# Refining a nanobody against an MbcA/ParS/Xre antitoxin

The nanobody covers a surface of helices and loops on an antitoxin of the MbcA/ParS/Xre family from Pseudomonadaceae. Hydrophobic side chains from the helices lie beside a proline- and valine-containing loop and the target's C-terminal tail.

Target sequence: MGSADGYLSAAMSLQASEVFCRLVETLDALLELYEGDLEGALRWLTAPNVVLANERPVELLATEAGTRAVQQAIHAIEYGLPV

Starting nanobody: QVQLVESGGGLVQAGGSLRLSCAASGSISNIQVMGWYRQAPGKERELVAAISINGGTLYADSVKGRFTISRDNAKNTVYLQMNSLKPEDTAVYYCNFDRFGFPSPTDDGYGYWGKGTPVTVSS

The two are predicted to dock like this:
Amino acid sequence: MGSADGYLSAAMSLQASEVFCRLVETLDALLELYEGDLEGALRWLTAPNVVLANERPVELLATEAGTRAVQQAIHAIEYGLPV
Amino acid sequence: QVQLVESGGGLVQAGGSLRLSCAASGSISNIQVMGWYRQAPGKERELVAAISINGGTLYADSVKGRFTISRDNAKNTVYLQMNSLKPEDTAVYYCNFDRFGFPSPTDDGYGYWGKGTPVTVSS
């Protein structure tokens, strides 16, 4: 039950849950910017973005550093700030 | 209310150069990306080059090494230096200022488009 395999599996599940939460939070913020335009929000998440060094934002959410870069880009769009 | 005005297009022989300019009339806020798109007769509008307000750039593969996008930080102006021009570069060139930082070849209602400036490259 508490074997090393069990702890590794639980740790991997927690990491996936954290990425999923970051995705949901990011999508919620984008939907507010897009005023409910889900297609627009999803295109933003999946298309290469020149302000993010041509990375796809959804792929950056796999890490905390990438997520902060995405959050900063969304913040800049909200307030018209340089990224 | 805000208008983008392209200039610098025209007729040029293959191997020649042109420099396109695009300036915004009036005040623009919330712009993250400026770019150039082109549309040849009977074809869809396609991205040529984009530049972020922090200087990051993106180029279509067909123009890499030949075209250079730049901007004037003191003005809302973007430029496209086009070198080693080929007949397949013939198109109407449009500038776009966009809020969301990714290239989109169609008007999604979140940015500004110019009227276009024609470029013809003769062989």

Residues are numbered sequentially along each chain, without an antibody numbering scheme. At the start, the nanobody's CDR3 rests on target L33, Y34, W44 and I77, while CDR1 and CDR2 meet the loop around V50 and the tail from G80 to V83. All structures and binding outcomes here are computational estimates, and none has been measured.

Every replacement is in the nanobody. Each variant is built on, and compared with, the best design so far, called the parent.

## The V50 loop and the helical patch

S52I scores below the parent. In CDR2, the small S52 sits against target V50 and V51. Isoleucine might seem a natural partner for valines, but the variant cannot be placed reliably on the target, which suggests there is little room for it.

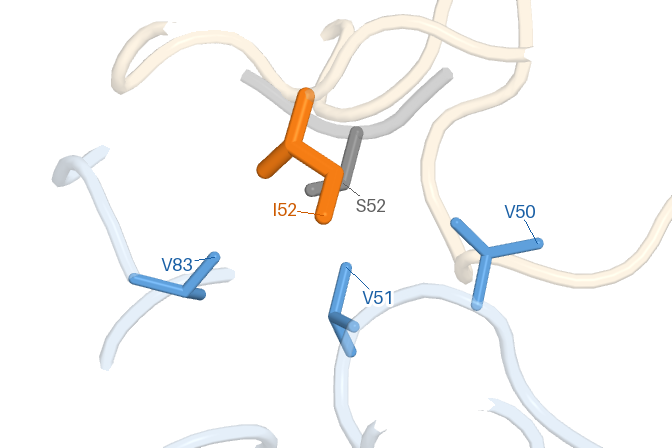
S52I beside target V50, V51 and V83, with the old side chain gray, the new one orange and target residues blue. Here and below, any dashes link polar atoms that lie close in one sampled model; a bond that most other predictions lack is treated as absent in the text.

With S52Y/F102Y, computed binding goes down. A large ring replaces the same serine, and a hydroxyl is added to CDR3's F102, which lies on target W44, A47 and N49. The binding position is uncertain; crowding at 52 is plausible, but either replacement could be responsible.

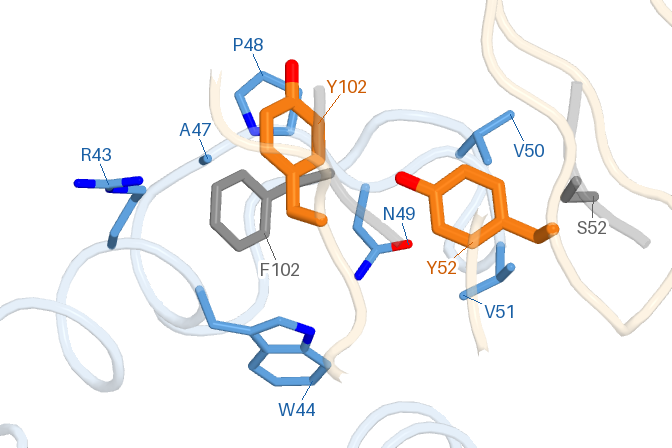
S52Y/F102Y with target R43, W44 and A47 through V51.

I53V/F100I scores far above the parent and takes its place. In CDR2, the shorter V53 still meets target P82. In CDR3, I100 keeps the phenylalanine's contacts with target L33, Y34 and I77 and its backbone hydrogen bond to W44, but gives up packing on W44 and a bond to N49.

Nearby, nanobody F102 gains a backbone bond to target Y34, P105 reaches target R43 and L58 reaches target P48, while R99 stops packing on target I77 and G101 loses its bond to target V50. Smaller side chains may let the loops settle differently, though neither replacement can be credited alone.

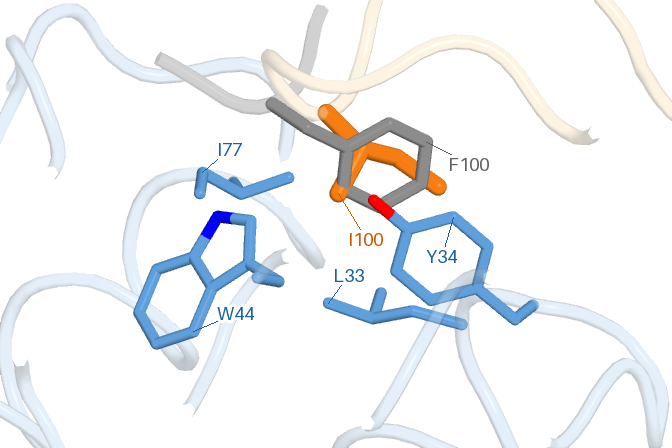
F100I among target L33, Y34, W44 and I77.

Computed binding goes down sharply with G56E. This CDR2 glycine only grazes target V50, and glutamate adds no more than a brush with target A53. A charge without a partner, or the loss of glycine's backbone freedom, may be the cost.

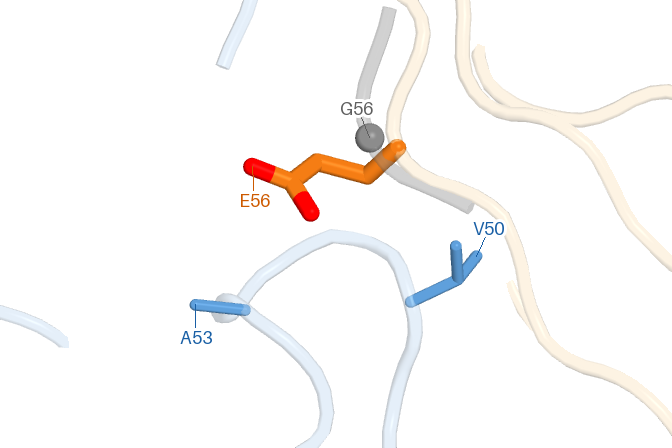
G56E near target V50 and A53.

R99S/I100L scores far below the parent. It removes the CDR3 arginine that hydrogen-bonds to the backbone of target L33, and shifts the branch point of the side chain lying on target L33, Y34 and I77. No dependable model of the complex emerges, so the two effects cannot be separated.

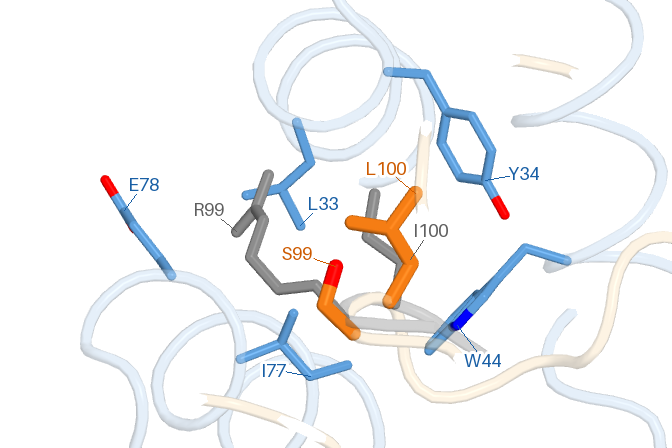
R99S/I100L with target L33, Y34, W44, I77 and E78.

For F102W, computed binding goes up, and this variant becomes the parent. Tryptophan keeps the backbone bond to target Y34 and the packing on W44 and A47, trades contact with N49 for R43, and hydrogen-bonds to the backbone of P48. Nanobody T106 also gains a bond to target D37. A broader ring with an NH donor probably suits this mix of nonpolar surface and exposed backbone.

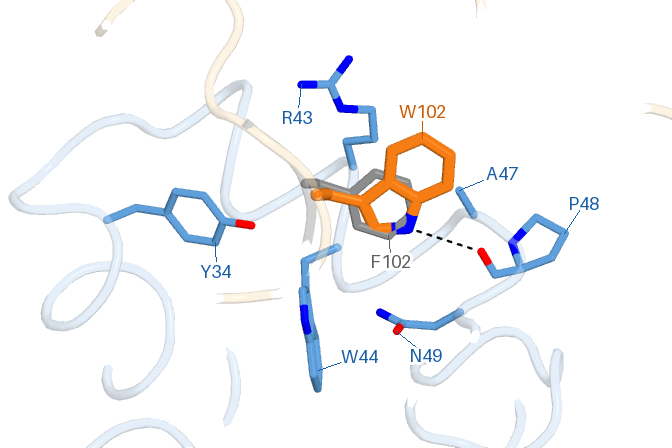
F102W with target Y34, R43, W44, A47, P48 and N49.

## Along the P48–N54 loop

L58M/P105R scores well below the new parent. In CDR2, methionine keeps the leucine's contacts with target P48, V50 and N54 and adds N49. In CDR3, P105 rests on target E39, whereas arginine lies against target R43, and nanobody T106 loses its bond to target D37. Repulsion between the arginines is a likely contributor, though methionine may share the blame.

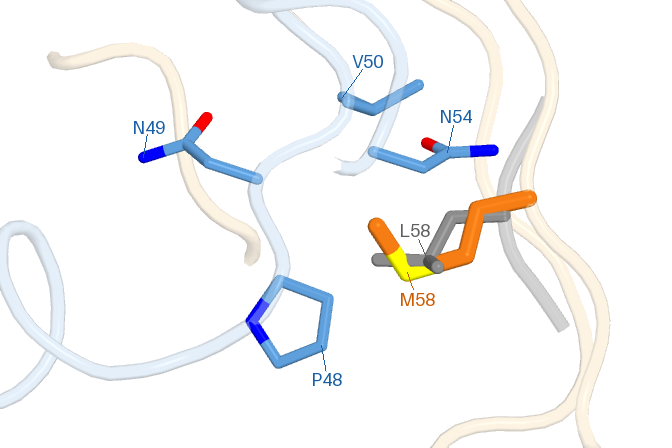
L58M beside target P48, N49, V50 and N54.

G56F sends computed binding steeply down. An aromatic ring replaces the glycine that skims target V50, and the nanobody has no convincing placement. Since a nonpolar ring fares badly, as glutamate does, size or backbone shape seems to matter more than charge.

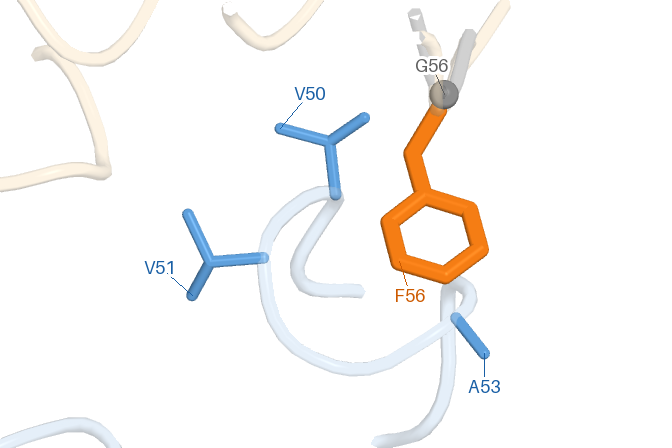
G56F, laid onto the parent's pose, near target V50, V51 and A53.

The variant Q32M/L58N scores far below the parent. In CDR1, Q32 lies on target I77 and hydrogen-bonds to the backbone of L81 and V83, an amide's job that methionine cannot take over. Asparagine also puts a polar group where nanobody L58 covers target P48 and V50. Either could hurt, and the modelled complex is too uncertain to tell.

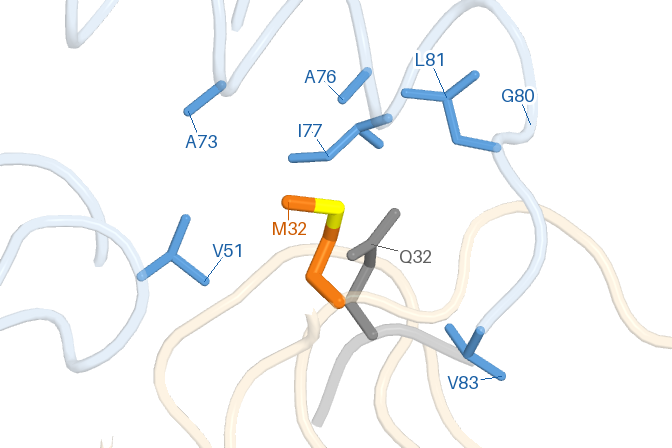
Q32M with target V51, A73, A76, I77, G80, L81 and V83.

With A50R, computed binding goes down a long way. Nanobody A50, at the base of CDR2, makes only glancing contact with target V50. The variant has no reliable docked position, perhaps because a long, charged side chain does not fit beside this nonpolar loop.

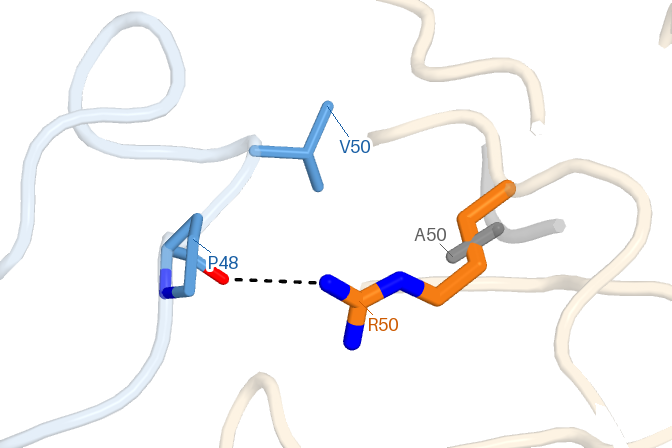
A50R near target P48 and V50.

L58I scores below the parent. Isoleucine touches the same target residues as leucine, P48, V50 and N54, so the contacts do not explain the drop. Branching closer to the backbone may give a less comfortable fit.

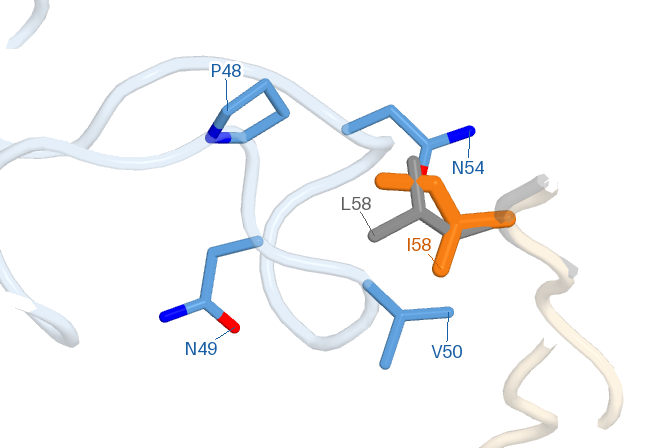
L58I against target P48, N49, V50 and N54.

## Around E35 and across to the V50 loop

Y110W takes computed binding far down. In CDR3, Y110 both rests on and hydrogen-bonds to target E35. Tryptophan spreads onto target L33 and Y34 but loses that bond, and nanobody P105 leaves target E39. The extra nonpolar contact apparently cannot make up for a well-placed hydroxyl.

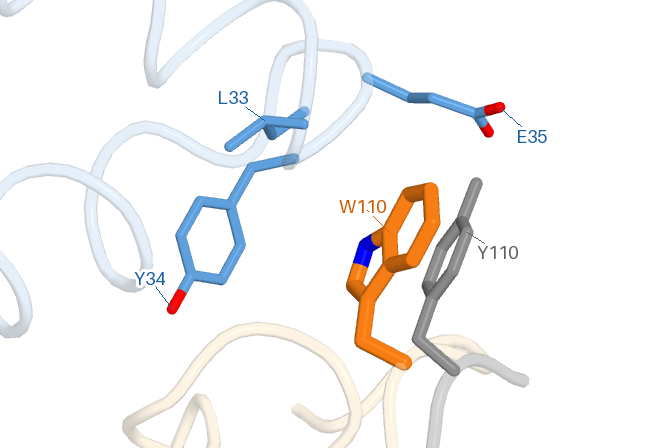
Y110W with target L33, Y34 and E35.

L58F scores far below the parent. Where leucine sits closely on target P48, V50 and N54, the ring loses P48 and only skims the other two, although nanobody Y110 gains contact with target Y34. A flat, rigid ring seems unable to follow the loop's contour.

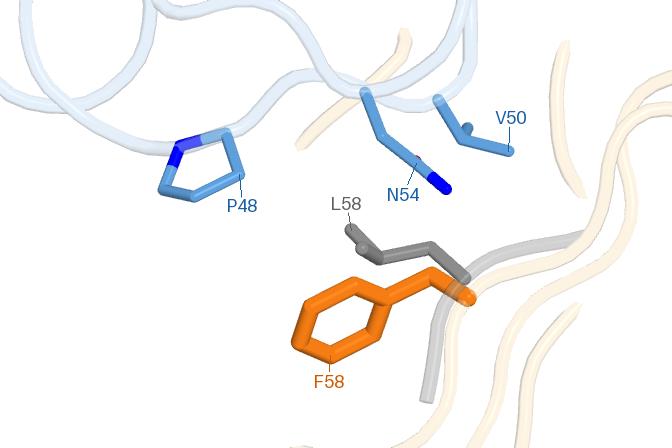
L58F near target P48, V50 and N54.

Computed binding goes down heavily for G56L. Leucine does pack on target V50 and A53, which glycine hardly reaches. Elsewhere, however, nanobody V53 loses target P82, I100 loses target L33, and W102 loses its backbone bond to target Y34. As with glutamate and phenylalanine, a side chain here may disturb how the nanobody sits.

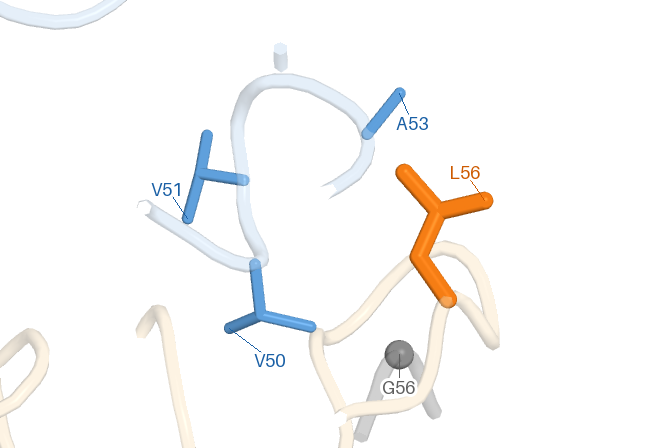
G56L beside target V50, V51 and A53.

## The tail and the surface under CDR3

Q32Y/P105L scores far below the parent. A bulky ring replaces the amide that bonds to the target's L81 and V83 backbone, and leucine replaces the rigid proline on target E39. Without a trustworthy placement, lost hydrogen bonds and a looser CDR3 both remain possible causes.

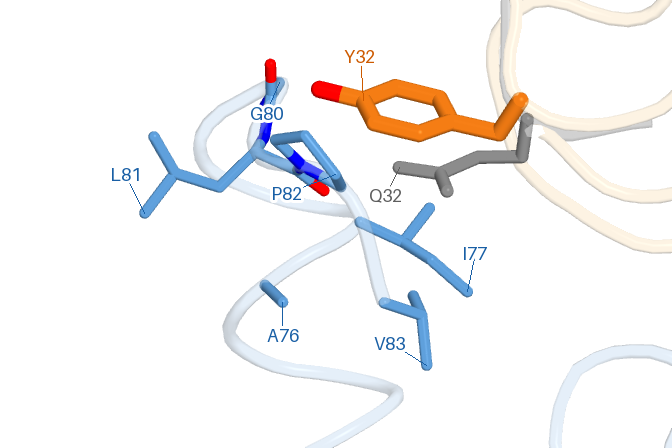
Q32Y, laid onto the parent's pose, with target A76, I77 and G80 through V83.

For S104K, computed binding goes down markedly. This CDR3 serine lies on target Y34 and hydrogen-bonds to D37. Lysine forms a salt bridge with D37 but leaves Y34, while nanobody W102, P105 and T106 lose their links to target P48, E39 and D37, respectively. Nanobody Y110 picks up target Y34, yet the long lysine appears to disrupt more than it adds.

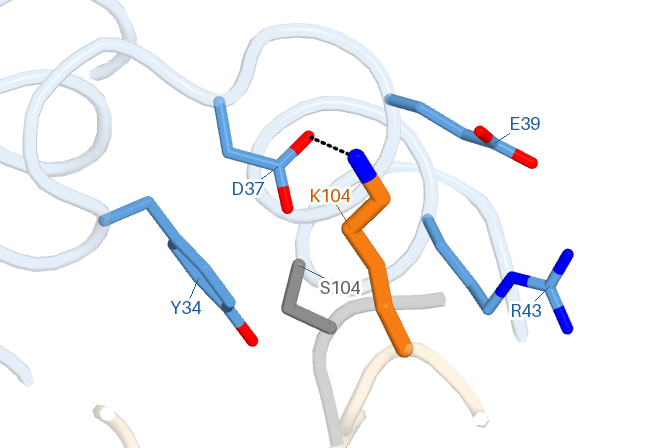
S104K with target Y34, D37, E39 and R43.

I100V/W102Y scores below the parent. Both smaller residues keep their predecessors' target partners, and tyrosine adds packing on target P48. CDR2 gains bonds to the target's tail, but nanobody N30, S104 and P105 lose links to target G80, D37 and E39, respectively. The interface may shift slightly, and the cost cannot be assigned to one replacement.

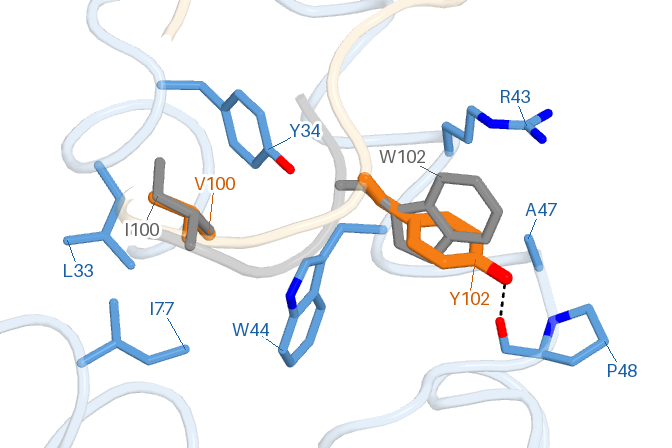
I100V/W102Y with target L33, Y34, R43, W44, A47, P48 and I77.

With P103V, computed binding goes down steeply. The backbone of this CDR3 proline hydrogen-bonds to target R43, whereas valine makes no lasting contact. Nanobody W102 and S104 lose their bonds to target P48 and D37, and P105 leaves target E39. Proline probably holds the loop in a shape that positions its neighbors.

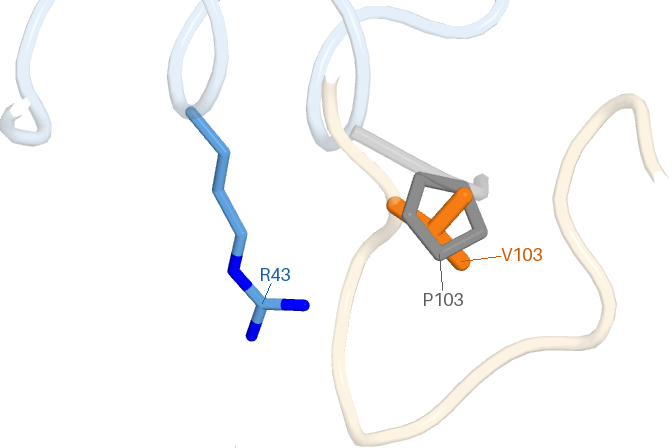
P103V near target R43.

R99H/T106P scores far below the parent. In this parent R99 only brushes target L33 and I77, and histidine brushes I77 alone. Proline removes the T106 hydrogen bond to target D37, and nanobody W102 loses its bonds to target Y34 and P48 along with its packing on W44. A distorted CDR3 could explain this, though either replacement might cause it.

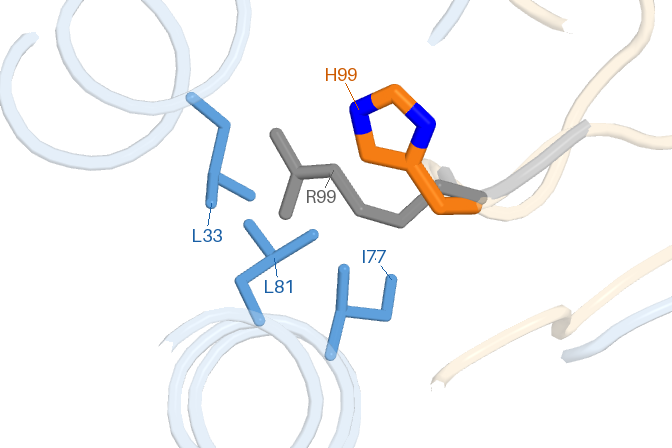
R99H with target L33, I77 and L81.

## The whole interface

The best design carries I53V/F100I/F102W. It scores far above the starting nanobody, and its predicted interface is moderately confident.

Final nanobody: QVQLVESGGGLVQAGGSLRLSCAASGSISNIQVMGWYRQAPGKERELVAAISVNGGTLYADSVKGRFTISRDNAKNTVYLQMNSLKPEDTAVYYCNFDRIGWPSPTDDGYGYWGKGTPVTVSS

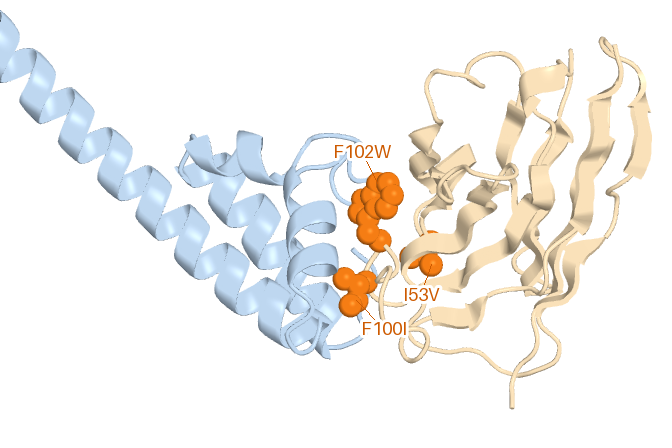
The final complex, with the target pale blue, the nanobody pale orange and the side chains that differ from the start as orange spheres.

The predictions favor a compact, branched side chain at nanobody position 100, against target L33, Y34 and I77; isoleucine does best, in company with valine at 53 on target P82. At 102 they favor tryptophan, which covers target R43, W44 and A47 and bonds to the P48 backbone. The rest of CDR3 does best with its prolines at 103 and 105, short hydroxyl side chains at 104 and 106 for target D37, and tyrosine at 110 for target E35.

Along the target's V50 loop, they favor small residues at nanobody positions 50 and 52, glycine at 56 and leucine at 58. Glutamine at 32 suits the exposed backbone of the tail, although it is only replaced in pairs. The models argue against added bulk in CDR2, probably against positive charge beside target R43, and against any new contact that comes at the expense of CDR3's hydrogen bonds.